# Editing a nanobody against a Ralstonia calcium-binding protein

A tryptophan sits in a loop of the target, a Ralstonia calcium-binding protein (possibly one domain of it), beside a strand where the starting nanobody docks. All structures and outcomes here come from computation, not experiment.

Target: MLDGSKRIDTAVFADGTRWNADNFRRLNTTVTGTAGDDTINGWQGDDILIGGDGNDTLVANGGNDQLYGGAGNDSLRINDNATASVDGGDGNDIISADSGTTSTISAGNGDDTMQISAWAMRTTIDAGNGNDIINIDSYGASQGADLSLIHI

Starting nanobody: QVQLVESVGGLVQPGDSLRLSCAASGPFFGRSDFAWFRQVPGKEREFVSHIFSDGTIYYADSVEGRFTISRDSAKRTVYLQMNTLAPEDTAAYYCAAGWITRDSRGRIIIDGSWGQGTLVTVSS

Predicted structure:
């Protein structure tokens, strides 16, 4: 559910196209990126964010979200107590999840880096193929020391 | 599975002290990491303090020197002693217990529980 008092959501596509809060008025949205590098900031509702090709940045905020990085080296971030299904896809991806969030994470192919709060409870991590790094942080995303590192 | 029950919070005056407790039931007390978080409505949960299963303790800068986390394994309880309370400490306080497991497919699971939260109000 989108809370009209919250952040202005934006998506900035590689072709220079920008979406703002008016483009995200629907409570449950699907946003598909271009073949270039895109930035997609989700809304508080239940969203589907698809990066496509290129090196994309996808941010989920609240709700039950689905994130698909696609091809390229993507950055996927789960915030605001979101519950998310996350697929990094191909390429070397960075996936992060804050305290209070819950995610099912498949990093996919490539050498991926996951930066996950130790307090992102019921989060499941499948690193997939490649040389992956899993950092589990006890302080939360903005303040934590890296308390464990798991190499697959 | 672990259940966490926080003590009743309260309404206090600036400068007062309050002790919160978090009773843990279930098999993992000795191997769990524990934390306190707090949340003001409309904001993200803020880290307050945690105590690891090995006894290592950390505090947020905003509470260091005023708050003390501790645990009592015999009582299976975690405490937050809050001294010199100020209006900015007004929040819902949550205890948390956490641990890491693997499922049968070898996936990593960040496991644990949150308490239901308890309100602490410091008069302005």
């Amino acid at each position: 559910m989108l809370d009209g008092s919250k952040r202005i959501d934006t998506a900035v596509f590689a072709d220079g196209t920008r979406w703002n809060a008016d483009n995200f008025r629907r409570l449950n949205t699907t946003v598909t990126g271009t073949a270039g590098d895109d930035t997609i900031n989700g809304w508080q509702g239940d969203d589907i964010l698809i990066g496509g090709d290129g090196n994309d940045t996808l941010v989920a905020n609240g709700g039950n979200d689905q994130l698909y990085g696609g091809a390229g080296n993507d950055s996927l971030r789960i915030n605001d107590n979101a519950t998310a299904s996350v697929d990094g896809g191909d390429g070397n991806d960075i996936i992060s999840a804050d305290s209070g969030t819950t995610s099912t994470i498949s990093a996919g192919n490539g050498d991926d880096t996951m930066q996950i709060s130790a307090w992102a409870m019921r989060t499941t991590i499948d690193a997939g193929n490649g040389n992956d790094i899993i950092n589990i942080d006890s302080y939360g995303a903005s303040q934590g020391a890296d308390l464990s590192l798991i190499h697959i | 599975q672990v259940q966490l029950v926080e003590s009743v919070g309260g309404l206090v005056q600036p400068g007062d002290s309050l002790r919160l407790s978090c009773a843990a039931s279930g098999p993992f007390f000795g191997r769990s990491d524990f934390a306190w978080f707090r949340q003001v409505p409309g904001k993200e949960r803020e880290f307050v303090s945690h105590i690891f299963s090995d006894g290592t303790i950390y505090y947020a800068d905003s509470v260091e020197g005023r708050f003390t986390i501790s645990r009592d394994s015999a009582k299976r309880t975690v405490y937050l002693q809050m001294n010199t309370l100020a209006p900015e400490d007004t929040a819902a306080y949550y205890c948390a217990a956490g641990w890491i497991t693997r499922d049968s497919r070898g996936r990593i699971i960040i496991d644990g529980s949150w308490g239901q939260g308890t309100l602490v109000t410091v008069s302005s």

Numbering is sequential, not an antibody scheme. Edited residues belong to the binder, and those they contact to the target. Each step edits the template, the best design so far.

## Step 1: A97->P/I100->M/I110->P

Problem: In CDR3, A97 grazes W119 and M121, and I100 touches I136. I110 contacts I116, A118, T123 and I136 and forms backbone hydrogen bonds with R122 and T123. Do these edits affect binding at all?

Solution: Yes, predicted binding weakens greatly. No reliable pose emerges. Proline lacks a backbone NH, so P110 probably disrupts the strand pairing.

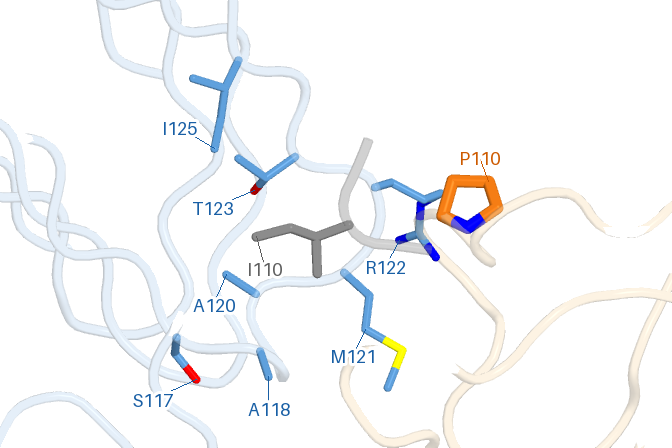
I110->P near target R122 and T123, overlaid on the template's pose, with the old side chain gray, the new orange and target residues blue. Dashes in these pictures mark polar contacts in a single prediction; the description keeps to bonds found in a majority of the models.

## Step 2: Y58->F/R107->L/I110->D

Problem: Y58 (CDR2) rests against Y139, R107 (CDR3) against T124, I125 and D126, and I110 against a largely nonpolar patch. How should this variant rank?

Solution: Far below the template in predicted binding. Its placement is uncertain, but burying aspartate's charge could be costly.

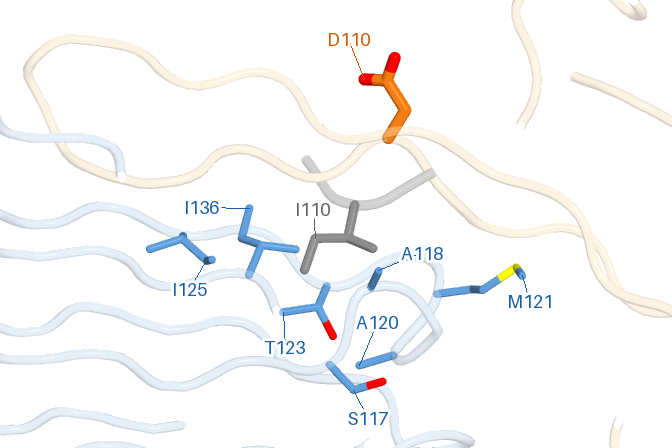
I110->D near target A118 and I136, overlaid on the template's pose.

## Step 3: A96->Y/I110->P

Problem: A96 (CDR3) touches W119, and I110 pairs with the strand. True or false: this variant binds less well than the template.

Solution: True, far less well by prediction, and it docks unconvincingly. Proline is again suspect, though tyrosine may also crowd W119.

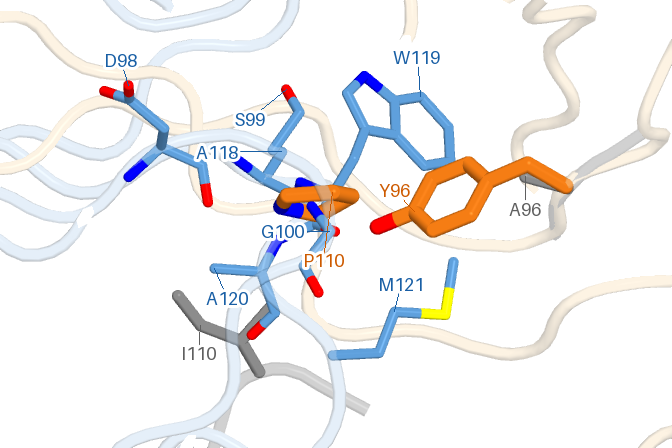
A96->Y/I110->P near target W119 and M121, overlaid on the template's pose.

## Step 4: G98->N/I100->N/R102->H

Problem: In CDR3, G98 skims W119, I100 touches I136, and R102 has no lasting partner. What is the effect on binding?

Solution: Neutral, as predicted. N98 meets W119 and hydrogen-bonds to A118's backbone, while N100 loses I136 and H102 stays free. Gain and loss may cancel. The template stays.

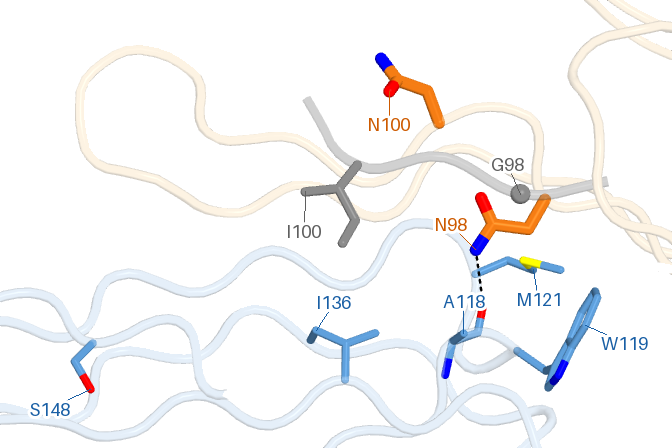
G98->N/I100->N near target A118, W119 and I136.

## Step 5: A35->F/A97->S/I110->M

Problem: A35 (CDR1) touches W119, A97 grazes it, and I110 reaches I136. Would swapping in this variant improve our hit?

Solution: No, it is a large predicted setback, without a trustworthy pose. Phenylalanine may overfill the space beside W119, and unbranched methionine may support the strand poorly.

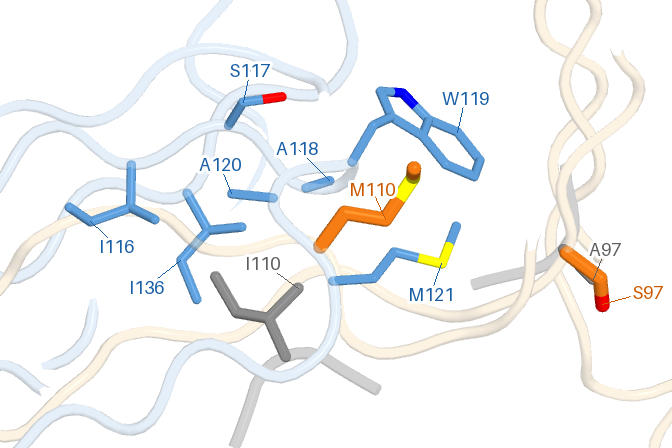
A97->S/I110->M near target W119 and I136, overlaid on the template's pose.

## Step 6: F34->M/F52->T/I110->S

Problem: F34 (CDR1) brushes W119, F52 (CDR2) contacts S138 and L147, and I110 covers nonpolar surface. Does binding change?

Solution: Yes, predicted binding weakens. The pose is unresolved, but serine probably offers too little nonpolar bulk at 110.

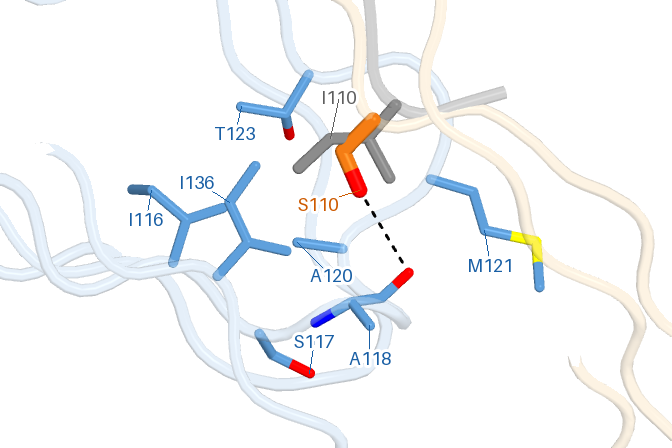
I110->S near target I116, A118 and I136.

## Step 7: A97->L/G98->P

Problem: Both CDR3 residues lightly touch W119, and A97 also M121. Where does the variant rank?

Solution: Far below the template in predicted binding, with no dependable docking. Leucine's bulk or proline's rigidity may distort the base of the loop.

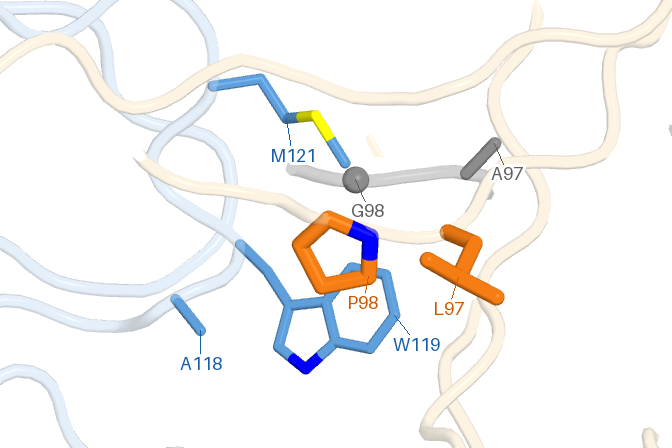
A97->L/G98->P near target W119 and M121.

## Step 8: R107->K/I108->M/G112->F

Problem: In CDR3, R107 lies along T124 to D126, I108 pairs its backbone with I125, and G112 skims M121. True or false: binding suffers.

Solution: True, severely so in the prediction. No credible pose shows which edit is responsible.

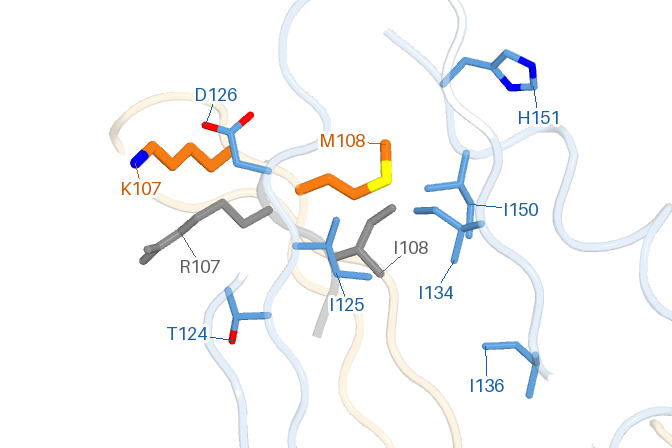
R107->K/I108->M near target I125, D126 and I134.

## Step 9: R102->F/I109->P

Problem: R102 makes no stable contact, and I109 (CDR3) brushes T123 and T124. What is the effect?

Solution: Negative, and strongly so by prediction. The pose is uncertain, but proline between the paired binder residues 108 and 110 could kink the strand.

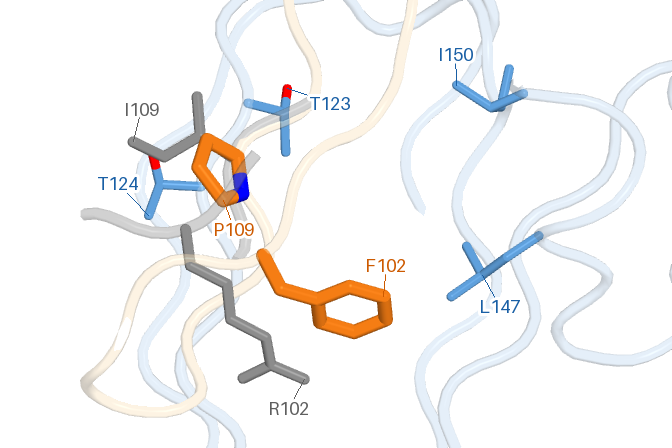
R102->F/I109->P near target T123 and T124.

## Step 10: H50->F/Y58->L/I110->Y

Problem: H50 (CDR2) hydrogen-bonds to S138's backbone and, like Y58, touches Y139. I110 faces I136. Is this variant an upgrade?

Solution: No, it is a major predicted setback, with no settled pose. Phenylalanine cannot keep histidine's hydrogen bond, and tyrosine may be too large at 110.

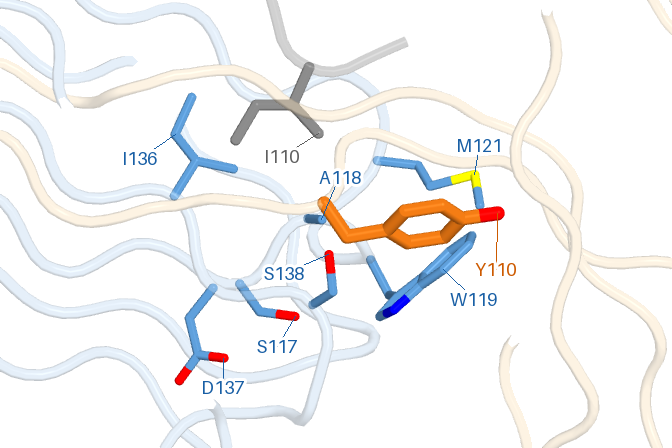
I110->Y near target A118 and I136, overlaid on the template's pose.

## Step 11: D33->I/D111->E

Problem: D33 (CDR1) grazes W119, and D111 (CDR3) grazes M121. Do these edits affect binding?

Solution: Yes, predicted binding strengthens. The pose shifts and I33 settles against W119 and I150, while E111 has no regular partner. Replacing a charge beside nonpolar residues plausibly helps. This becomes the template.

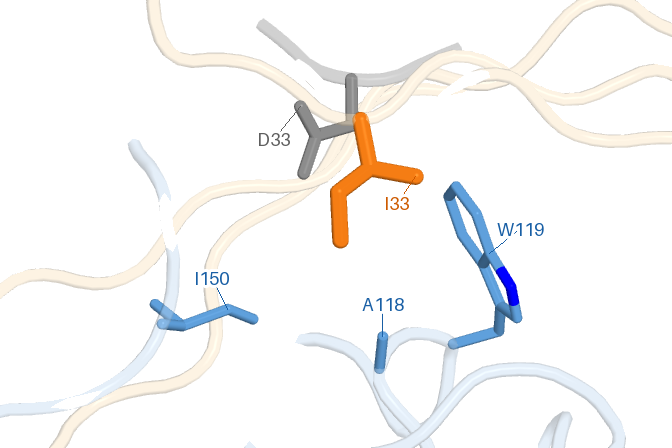
D33->I near target W119 and I150.

## Step 12: F52->E/Y58->N/G98->S

Problem: F52 now touches S138 and A141, Y58 touches A141, and G98 skims W119. How should this variant rank?

Solution: Above the template in predicted binding, so it takes over. E52 hydrogen-bonds to S138 and S148, and N58 meets Y139. S98 contacts A118 and W119 and bonds to A118's backbone, as N98 did. Polar side chains seem to suit these hydroxyl and backbone groups.

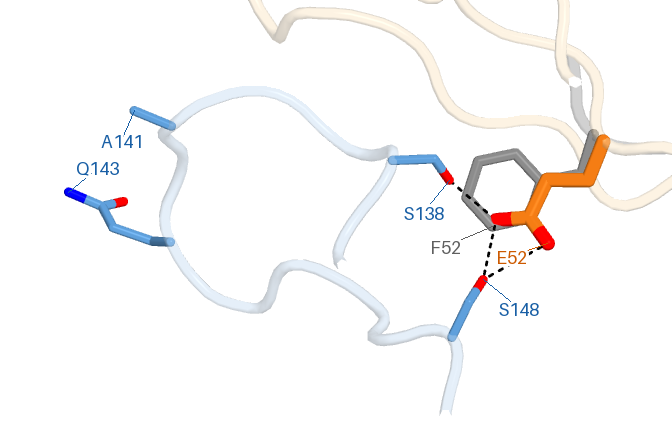
F52->E near target S138 and S148.

## Step 13: E52->H/N58->V/G112->W

Problem: E52 bonds to S138 and S148, N58 touches Y139, and G112 skims M121. True or false: this variant binds less well.

Solution: True, far less well by prediction. In a shifted pose, H52 only brushes S138, V58 keeps Y139, and W112 meets W119 and A120. Binder E111 gains a salt bridge to R122, but binder I33 loses W119. The lost hydrogen bonds or tryptophan's bulk may outweigh the gains.

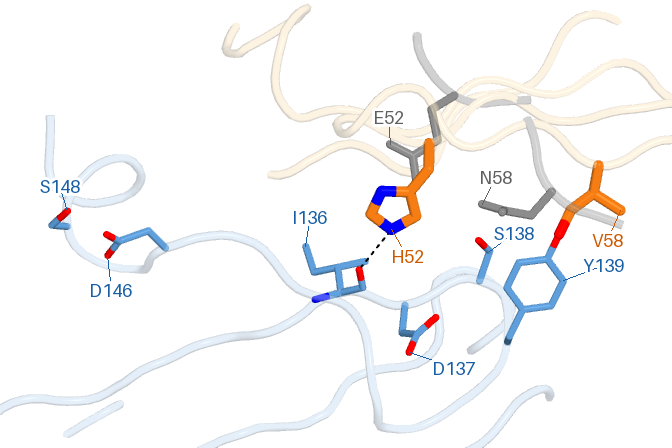
E52->H/N58->V near target S138, Y139 and S148.

## Step 14: F28->D/I110->V/G112->L

Problem: F28 (CDR1) has no lasting contact, I110 pairs with the strand and touches I116, A118 and I136, and G112 skims M121. What is the effect?

Solution: Positive, by prediction, giving a new template. The pose shifts, and D28 stays free. V110 keeps I136 and the T123 backbone bond. L112 nestles against W119, A120 and M121 and bonds to M121's backbone. Valine probably preserves the strand through its branched shape, while leucine may fit where aromatic rings fit poorly.

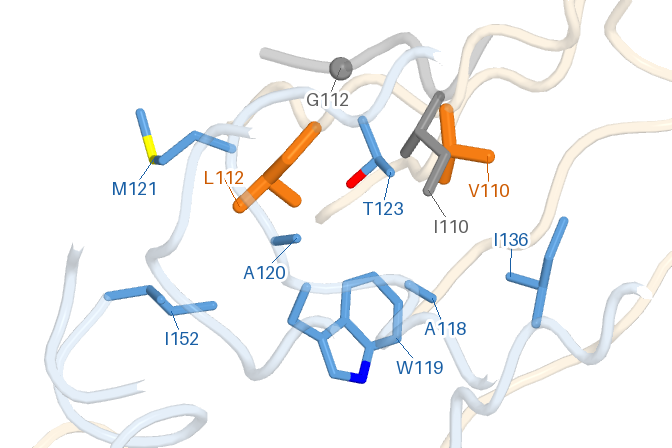
I110->V/G112->L near target W119, M121, T123 and I136.

## Step 15: F34->E/A35->T/I109->V

Problem: F34 grazes W119, A35 rests against it, and I109 brushes R122 to T124. Would this swap improve our hit?

Solution: No, it is a large predicted setback. The pose moves: E34 has no steady partner, T35 only skims W119, and V109 contacts R122 and T124. Binder L112 loses A120. The CDR1 edits may disturb the surface holding W119.

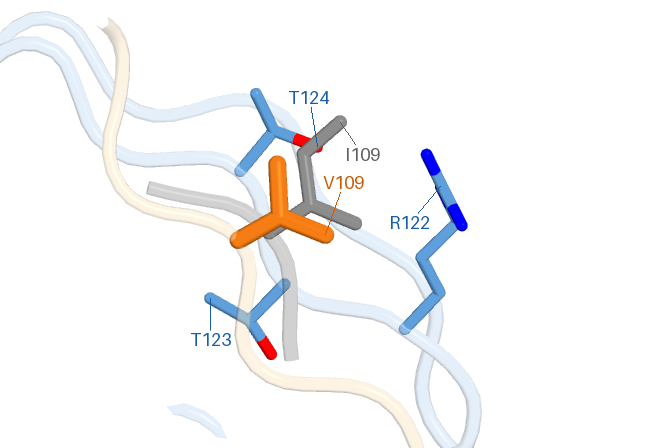
I109->V near target R122, T123 and T124.

## Step 16: S98->Y/R107->S

Problem: S98 bonds to A118's backbone, and R107 spans T124 to D126. Does binding change?

Solution: Yes, predicted binding weakens sharply. Y98 touches A118, I136 and L147 but loses the hydrogen bond, and S107 keeps only D126. Binder I33 loses I136 and S138, and binder A35 loses W119. Tyrosine may wedge the surfaces apart.

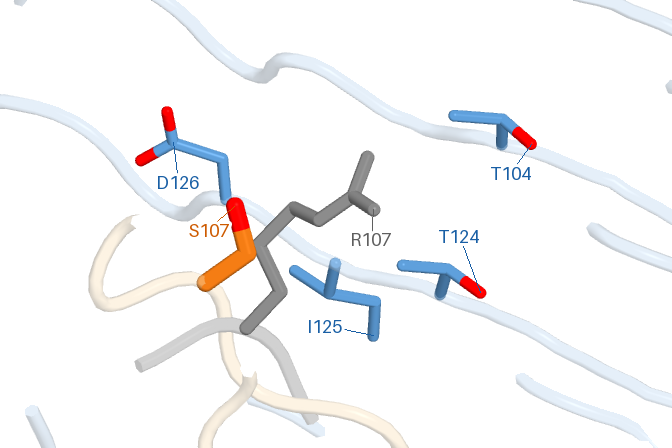
R107->S near target T124, I125 and D126.

## The resulting design

The best design is that of step 14, carrying F28->D/D33->I/F52->E/Y58->N/G98->S/I110->V/D111->E/G112->L. Its predicted binding is far better than the start's, and its modelled interface is confident.

Final nanobody: QVQLVESVGGLVQPGDSLRLSCAASGPDFGRSIFAWFRQVPGKEREFVSHIESDGTINYADSVEGRFTISRDSAKRTVYLQMNTLAPEDTAAYYCAASWITRDSRGRIIVELSWGQGTLVTVSS

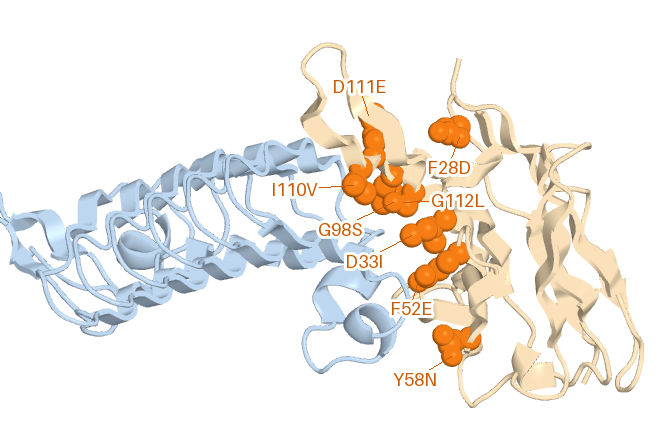
The final complex, with the target pale blue, the binder pale orange and changed side chains as orange spheres.

## What this target wants

Because edits came in groups, individual preferences are inferences. The predictions favor a CDR3 whose residues 108, 110 and 112 pair their backbones with target I125, T123 and M121. They favor valine or isoleucine at 110, leucine at 112 and a long R107, with E111 forming a salt bridge to target R122.

Target W119 suits a nonpolar cradle of binder A35, F37 and L112, while binder I33, I100 and V110 cover target I136. Polar side chains are favored elsewhere: a small one at 98 for target A118's backbone, H50 and E52 for target S138, and N58 beside target Y139.

The predictions argue against proline in CDR3, aromatic rings at 98, 110 or 112, polar residues at 110, and enlarging the binder's alanines at 35, 96 and 97.